Engineer: Which surface does this nanobody cover? The target is a MORN repeat variant from Candidatus Izimaplasma bacterium HR2.

Target sequence: MKLKGIDLIGEYTIKYFDDYLEILDENNNRIYYENSYDYWTKREYDECNNEIYFENSDKYWFRKEFDKNNNQIYFEDSDRFWIKREFDKNNNEIYYENSRGIIIGNRPKEVKQYTVAELEKLLNQKIEIIAES

Starting binder: QVQLQESGGGLVQAGGSLRLSCAASERIFYDYFMGWFRQAPGREREFLAQISRGSKYTYYAESVKDRTTISRDNAKNTVYLEMNNLNADDTGIYFCAAGGEWQPYSADGFDYWGQGTQVTVSS

Co-folded model of the target and the binder:
Amino acid sequence: MKLKGIDLIGEYTIKYFDDYLEILDENNNRIYYENSYDYWTKREYDECNNEIYFENSDKYWFRKEFDKNNNQIYFEDSDRFWIKREFDKNNNEIYYENSRGIIIGNRPKEVKQYTVAELEKLLNQKIEIIAES
Amino acid sequence: QVQLQESGGGLVQAGGSLRLSCAASERIFYDYFMGWFRQAPGREREFLAQISRGSKYTYYAESVKDRTTISRDNAKNTVYLEMNNLNADDTGIYFCAAGGEWQPYSADGFDYWGQGTQVTVSS
């Protein structure tokens, strides 16, 4: 079978329907769709099953990048649009910028680390570290 | 702020035209593709149209594509739906939506929804 939008190597699951087919990877992600009217889509995923690439038969595409916590940190598409994001250690968005000039937030400054003793000396007082509930 | 607000609904005569607007917060307007859906009483929400962030790519439900136009105005952070030659089957609540995941013809890719605006087509 010749597919209009993708060349496959290896083993895949193919599902046939009356008017279209789907192709799934080993993690059951849909990597390809094609119907009988020459429309197709294809998708790629990273090891965490995040969608990192999309393209269709109209030549629309996008790509994404993710950080170690699966936060989307970059988006770009064929419509000349992009988004950049940064997240803190708690997965809160702290910076956003896009190709249309919107900028929200500040990039974090260098974080200095202190022992309790060092911080007590800097503050000139005793402190107690407590857990947040 | 993530808010979508539809306007332009109301009573329309059969054979007339529908012109809806959806105002979006600035970040929503640029971050997401936009779409229009509708829901008739007792029915499921139905996809109508979808437009990409830069307006270059548009998709329409087959049932309405010959009389429907989606467009967006970046200066006003607004997406529009125009539909001509209305009939009684076009009566329903029309919803604006924004999504980060491109899934044409489906509600599943849309994360944010307006409250909807009622359109009633009289005979």
């Amino acid at each position: 079978m010749k597919l209009k939008g993708i060349d496959l190597i290896g083993e895949y699951t193919i599902k046939y329907f009356d008017d279209y087919l789907e192709i799934l990877d080993e993690n059951n992600n849909r990597i390809y769709y094609e119907n009988s009217y020459d429309y197709w889509t294809k998708r790629e995923y990273d090891e965490c099953n995040n969608e990192i690439y999309f393209e269709n038969s109209d030549k629309y595409w996008f790509r994404k990048e993710f950080d170690k916590n699966n936060n989307q940190i970059y988006f770009e598409d064929s419509d000349r649009f992009w988004i950049k994001r940064e997240f803190d250690k708690n997965n809160n968005e702290i910076y956003y910028e896009n190709s249309r000039g919107i900028i929200i937030g500040n990039r974090p400054k260098e974080v200095k680390q202190y022992t309790v003793a060092e911080l007590e000396k800097l503050l000139n007082q005793k402190i107690e570290i407590i857990a947040e509930s | 702020q993530v808010q979508l607000q539809e306007s332009g609904g109301g009573l329309v005569q059969a054979g007339g035209s529908l012109r809806l607007s959806c105002a979006a917060s600035e970040r929503i307007f640029y971050d997401y593709f936009m779409g229009w859906f509708r829901q008739a009483p007792g029915r499921e929400r139905e996809f109508l149209a979808q437009i990409s962030r830069g307006s270059k790519y548009t998709y329409y439900a087959e049932s309405v594509k010959d009389r429907t136009t989606i467009s967006r105005d970046n200066a006003k952070n607004t997406v529009y739906l125009e539909m001509n030659n209305l009939n009684a089957d076009d009566t329903g609540i029309y919803f604006c939506a924004a999504g980060g995941e491109w899934q044409p013809y489906s509600a599943d890719g849309f994360d944010y929804w307006g409250q909807g605006t009622q359109v009633t087509v009289s005979s």

Analyst: It covers a face of strands rich in tyrosine and phenylalanine, with charged residues among them and in the connecting loops. Every structure and binding effect here is computed rather than measured. Numbering runs sequentially along each chain, not by an antibody scheme.

Engineer: Would Y30D, R53H and Y105F together make it bind any differently?

Analyst: Yes, more strongly by prediction, so this variant becomes the baseline for further mutations. In CDR1, Y30 rests against target R100 and I102, whereas D30 forms a salt bridge with R100 and a hydrogen bond to N98. In CDR2, H53 keeps the packing on target F75 and F81 but gives up arginine's salt bridge to D77. In CDR3, F105 gains contact with target Y39. No single mutation can take the credit.

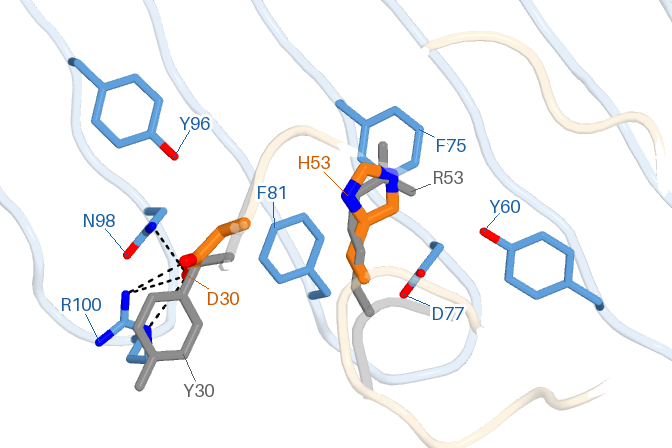
R53H and Y30D, old side chains gray and new orange, with target residues including F75, D77, F81, N98 and R100 in blue. The close-ups each come from a single predicted structure, whose polar contacts are dashed; the description keeps to bonds found in a majority of the models.

Engineer: After Y57F and W102L, does binding go down?

Analyst: No, predicted binding goes up, and both join the baseline. F57 in CDR2 loses the hydrogen bond to target S78 but lies against D58 as well as Y60. L102 in CDR3 keeps the backbone bond to target R43 and the packing on F54 and Y60, losing F62. Smaller nonpolar side chains seem sufficient here.

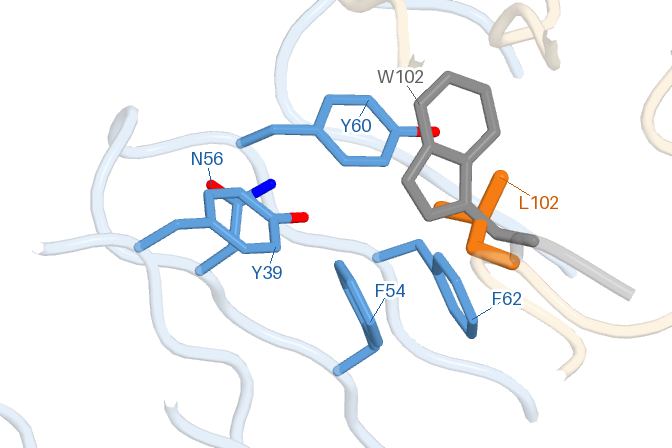
W102L beside target F54, Y60 and F62.

Engineer: With H53R, K56R and L102W, does the binder attach better?

Analyst: No, it is predicted to attach less well, so the baseline stands. R53 touches the same target rings as histidine. R56 adds a salt bridge to target D79 and a bond to the S78 backbone, but approaches positive R80. W102 adds a hydrogen bond to target Y39. Repulsion or bulk may outweigh these gains.

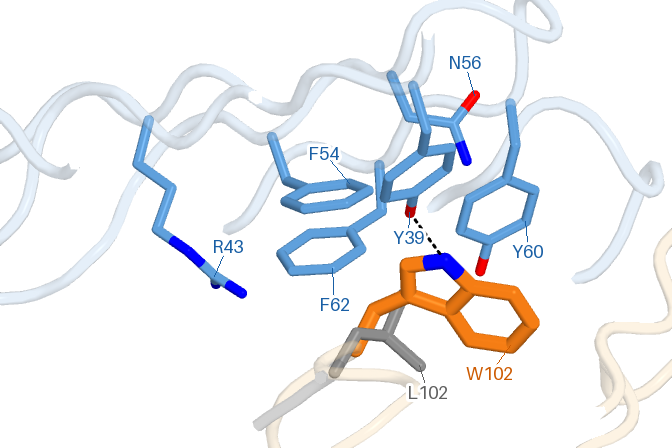
L102W among target Y39, R43, F54 and Y60.

Engineer: E101K would impair recognition of the target. True?

Analyst: True, predicted recognition is impaired. E101 in CDR3 forms a salt bridge with target R30, while lysine only grazes target E51. Losing that charge pair is the likely cost, and E101 stays.

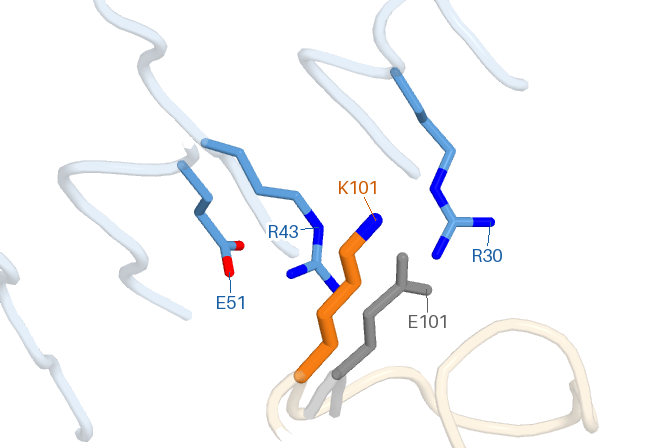
E101K near target R30, R43 and E51.

Engineer: I'm deciding whether to order the variant with F33A and K56R. Does it bind better or worse than the baseline?

Analyst: Worse; modelled binding drops. Alanine removes the contact that F33 in CDR1 makes with target F62 and F75. R56 stays against target D79 and adds hydrogen bonds to it and S78. The whole binder also shifts, bringing its E101 to target K64, so blame is hard to divide.

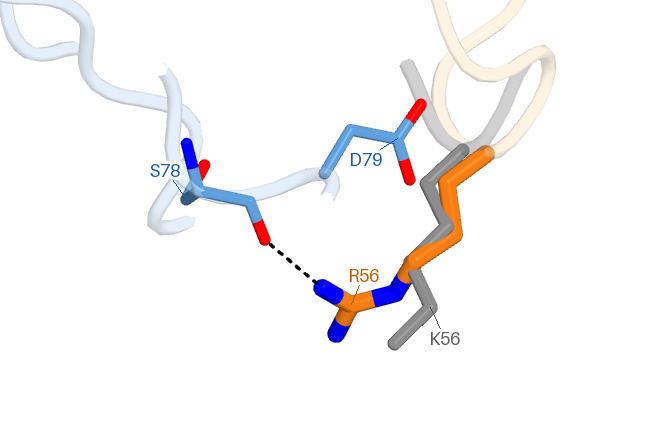
K56R beside target S78 and D79.

Engineer: Would G54D change how it binds?

Analyst: Yes, it is predicted to bind far more weakly. G54 in CDR2 just brushes target D79, and with aspartate the binder cannot be placed reliably. A negative side chain may both crowd and repel this acidic loop.

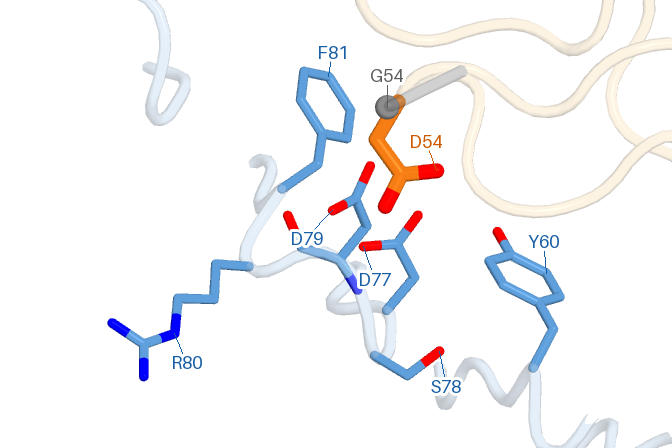
G54D laid onto the earlier design's pose, near target D77, S78, D79 and R80.

Engineer: Does binding fall after Y59F?

Analyst: Yes, computed binding falls. Y59 in CDR2 hydrogen-bonds to target Y39 and N56. Phenylalanine lacks the hydroxyl for those bonds and settles against target Y60 instead, which suggests that the polar tip matters.

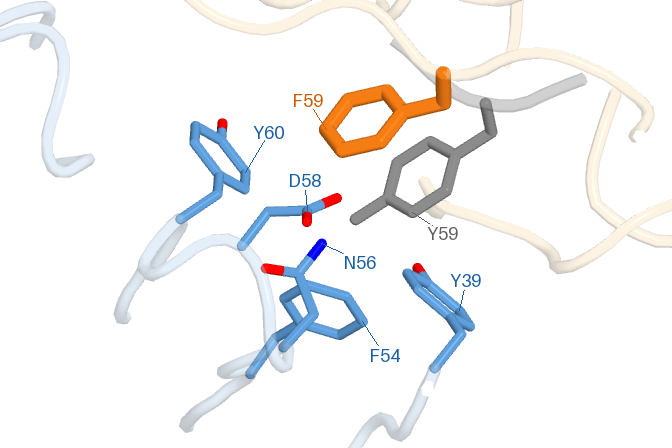
Y59F among target Y39, N56, D58 and Y60.

Engineer: Does R27I make it attach better?

Analyst: No, less well in the prediction. R27 in CDR1 pairs with target E93 and lies along Y96 and I104, while isoleucine finds no lasting contact. Binder I28 takes over the packing, but nothing replaces the salt bridge, and binder D30 loses its bond to target N98. Arginine seems worthwhile despite the nearby target R85.

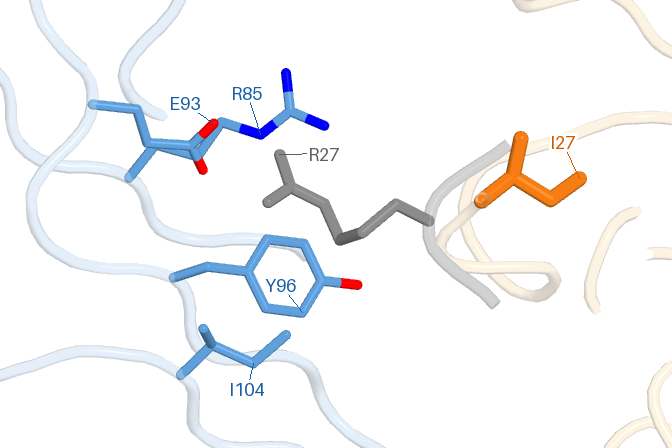
R27I near target R85, E93, Y96 and I104.

Engineer: Q103G would impair recognition. True?

Analyst: Not true; predicted recognition improves, and G103 enters the baseline. The CDR3 glutamine rests on target Y33 and Y39. Glycine instead bonds through its backbone to target R43, while the backbone of binder L102 now bonds to target Y39. Removing the side chain may let the loop seat its main chain better.

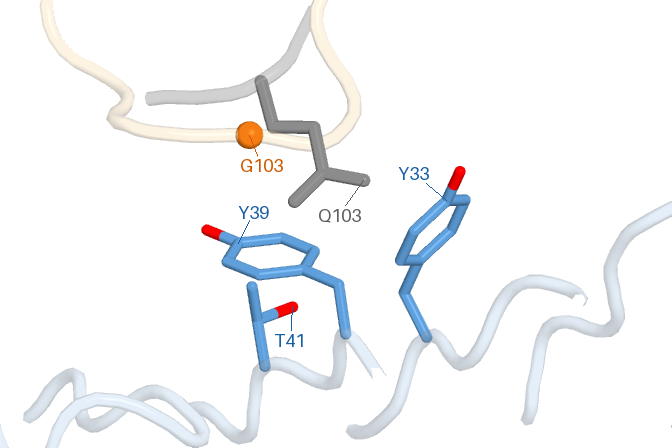
Q103G beside target Y33, Y39 and T41.

Engineer: After K56H, does binding go down?

Analyst: Yes, predicted binding goes down sharply, so K56 stays. Both side chains touch target D79, histidine adds a hydrogen bond there, and binder F57 reaches it too. These contacts don't explain the loss.

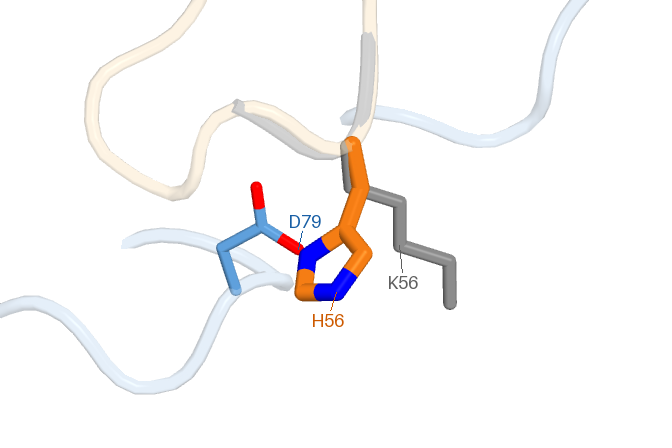
K56H beside target D79.

Engineer: Does the G103Y variant attach better than the baseline?

Analyst: No, it is expected to attach far less well. Tyrosine hardly reaches target R30, and the backbone bond to target R43 moves back to binder L102. Binder L102 and F105 both lose their hold on target Y39. The ring probably undoes the loop arrangement that glycine allows.

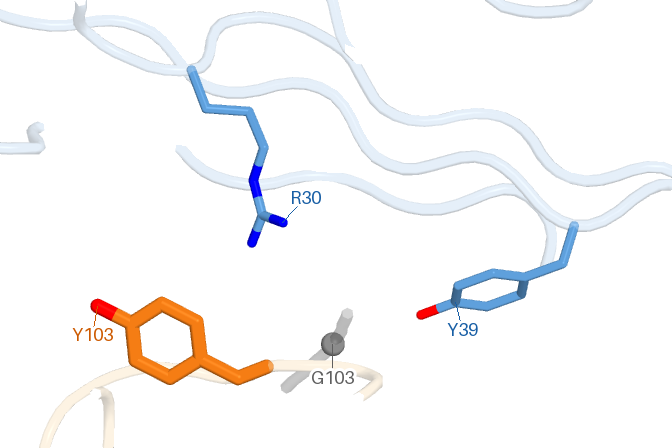
G103Y near target R30 and Y39.

Engineer: If I order the S55G variant, should I expect better or worse binding?

Analyst: Better; predicted binding improves, and this is the new baseline. S55 in CDR2 only skims target D79, and glycine has no stable contact, so the contacts offer no explanation. Glycine might ease the turn of the loop.

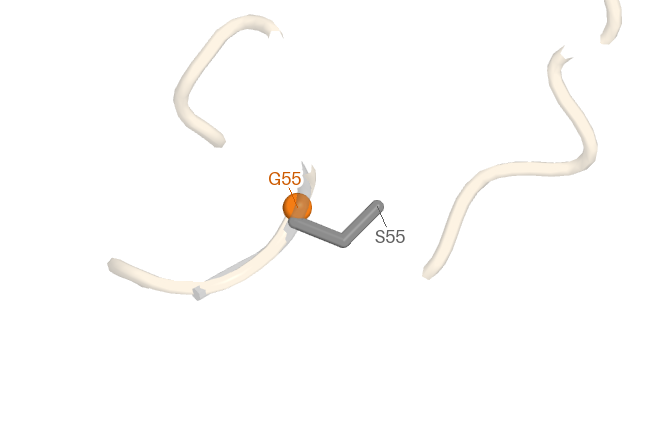
S55G, with no target residue close enough to be drawn.

Engineer: Would D30L, F33L and L102I leave binding any different?

Analyst: Yes, far weaker by prediction. L30 touches target R100 and I102 but cannot make aspartate's salt bridge or its bond to N98. L33 scarcely meets target Y60, where phenylalanine packs against both Y60 and F62. I102 keeps target F54 and Y60, with its backbone bond switching from Y39 to R43. The CDR1 losses are plausible causes, though neither is isolated.

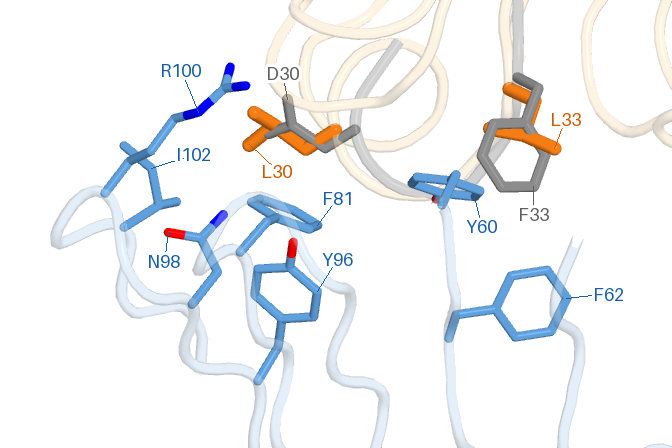
D30L and F33L with target Y60, F62, N98, R100 and I102.

Engineer: Does binding decline with F33A, K56R and L102I?

Analyst: Yes, computed binding declines steeply. In the baseline, these positions touch target Y60, F62, D79 and F54. The variant has no dependable bound arrangement, so its contacts cannot be read or one mutation singled out.

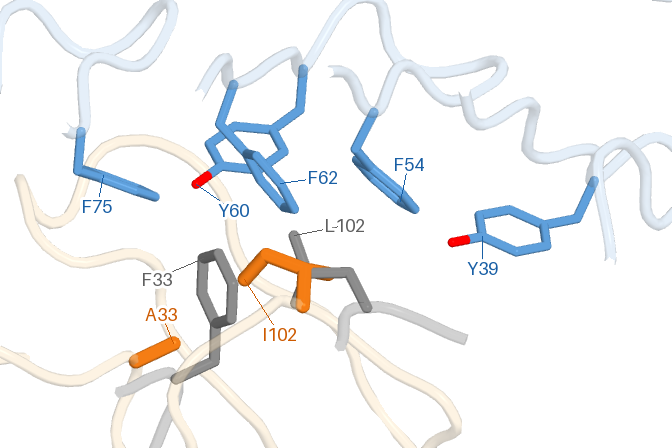
L102I and F33A with target Y39, F54, Y60, F62 and F75.

Engineer: With D30K, D31V and Y59H, does it attach better?

Analyst: No, it is predicted to attach far less well, and its placement is uncertain. Lysine puts a positive charge where D30 pairs with target R100. Valine cannot keep D31's hydrogen bond to target Y96, and histidine may not reach Y59's partners, target N56 and D58. Any of these could contribute.

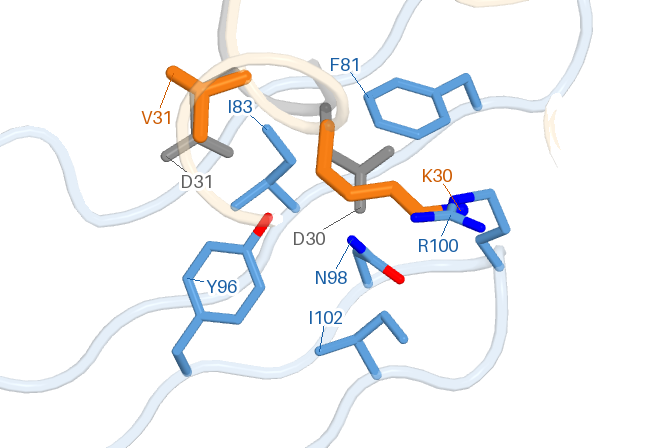
D30K and D31V laid onto the earlier design's pose, near target Y96, N98 and R100.

Engineer: F33A alone would impair recognition. True?

Analyst: True, modelled recognition is severely impaired. The ring lies against target Y60 and F62, and alanine holds neither. The binder's framework residues N74 and N77 also lose their hydrogen bonds to target R100, so F33 may help position the wider interface.

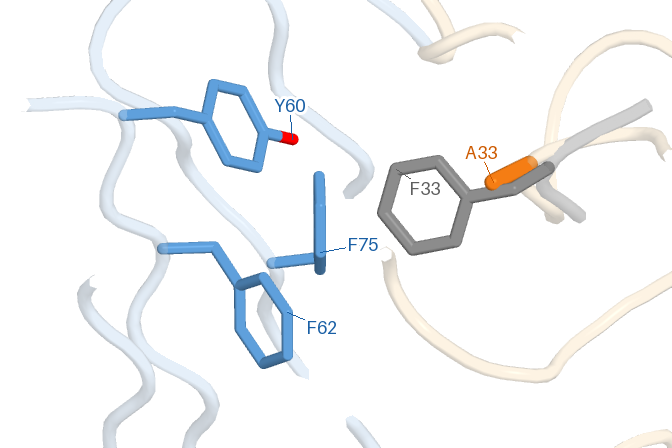
F33A near target Y60, F62 and F75.

Engineer: I'm considering ordering F57Y, G103W and F105W together. Better or worse?

Analyst: Much worse; predicted binding drops heavily. Y57 keeps target Y60 but loses D58. W103 leans on target R30 in place of the backbone bond to R43, and W105 still meets target Y39. Bulk at 103 is a reasonable suspect given G103Y, but this variant doesn't isolate it.

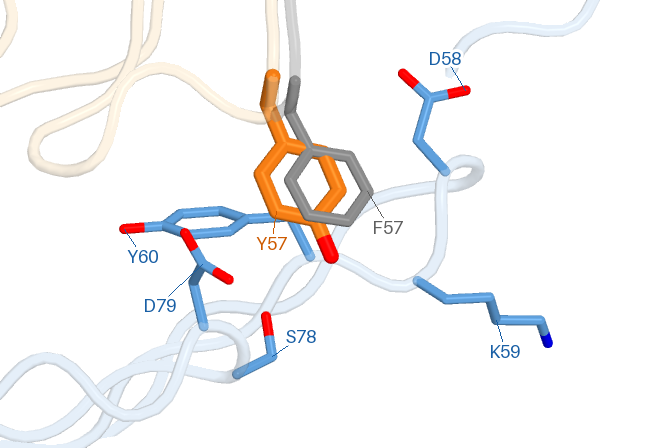
F57Y among target D58, K59, Y60, S78 and D79.

Engineer: Would F33W bind any differently from the baseline?

Analyst: Yes, far more weakly in the prediction. Tryptophan stays on target Y60 and adds a hydrogen bond to it, but loses F62. Binder S52 also leaves target Y60, and binder G103 loses its bond to target R43. With alanine faring badly too, the site appears to need a ring of phenylalanine's size.

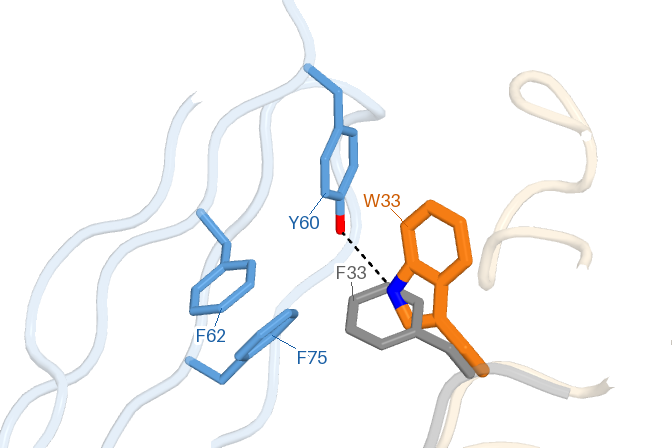
F33W beside target Y60, F62 and F75.

Engineer: Which design is best overall?

Analyst: The one carrying Y30D, R53H, S55G, Y57F, W102L, Q103G and Y105F. It is predicted to bind far better than the starting nanobody, with a confidently modelled interface.

Final binder: QVQLQESGGGLVQAGGSLRLSCAASERIFDDYFMGWFRQAPGREREFLAQISHGGKFTYYAESVKDRTTISRDNAKNTVYLEMNNLNADDTGIYFCAAGGELGPFSADGFDYWGQGTQVTVSS

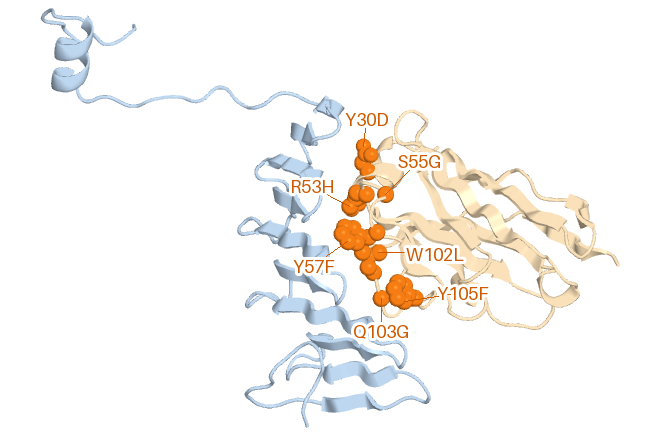
The final complex, target pale blue and binder pale orange, with side chains that differ from the start as orange spheres.

Engineer: What does this target want from a binder?

Analyst: The predictions favor well-sized side chains over its aromatic face: binder F33 on target Y60 and F62, H53 on target F75 and F81, F57 on target Y60, L102 on target F54 and Y60, and F105 on target Y39. Of these, only F33 is supported by single mutations.

Around that patch, they favor matched charges, with binder R27, D30 and E101 facing target E93, R100 and R30 respectively. Binder Y59 supplies a hydroxyl for target N56 and D58, and binder D31 bonds to target Y96. Glycine is preferred at binder 54, 55 and 103, probably for room and backbone freedom, and lysine at 56 for reasons that remain unclear.

They disfavor shrinking or enlarging F33, adding bulk at 103, placing an acid at 54, removing Y59's hydroxyl and breaking those charge pairs. An extra hydrogen bond alone is no assurance of better predicted binding.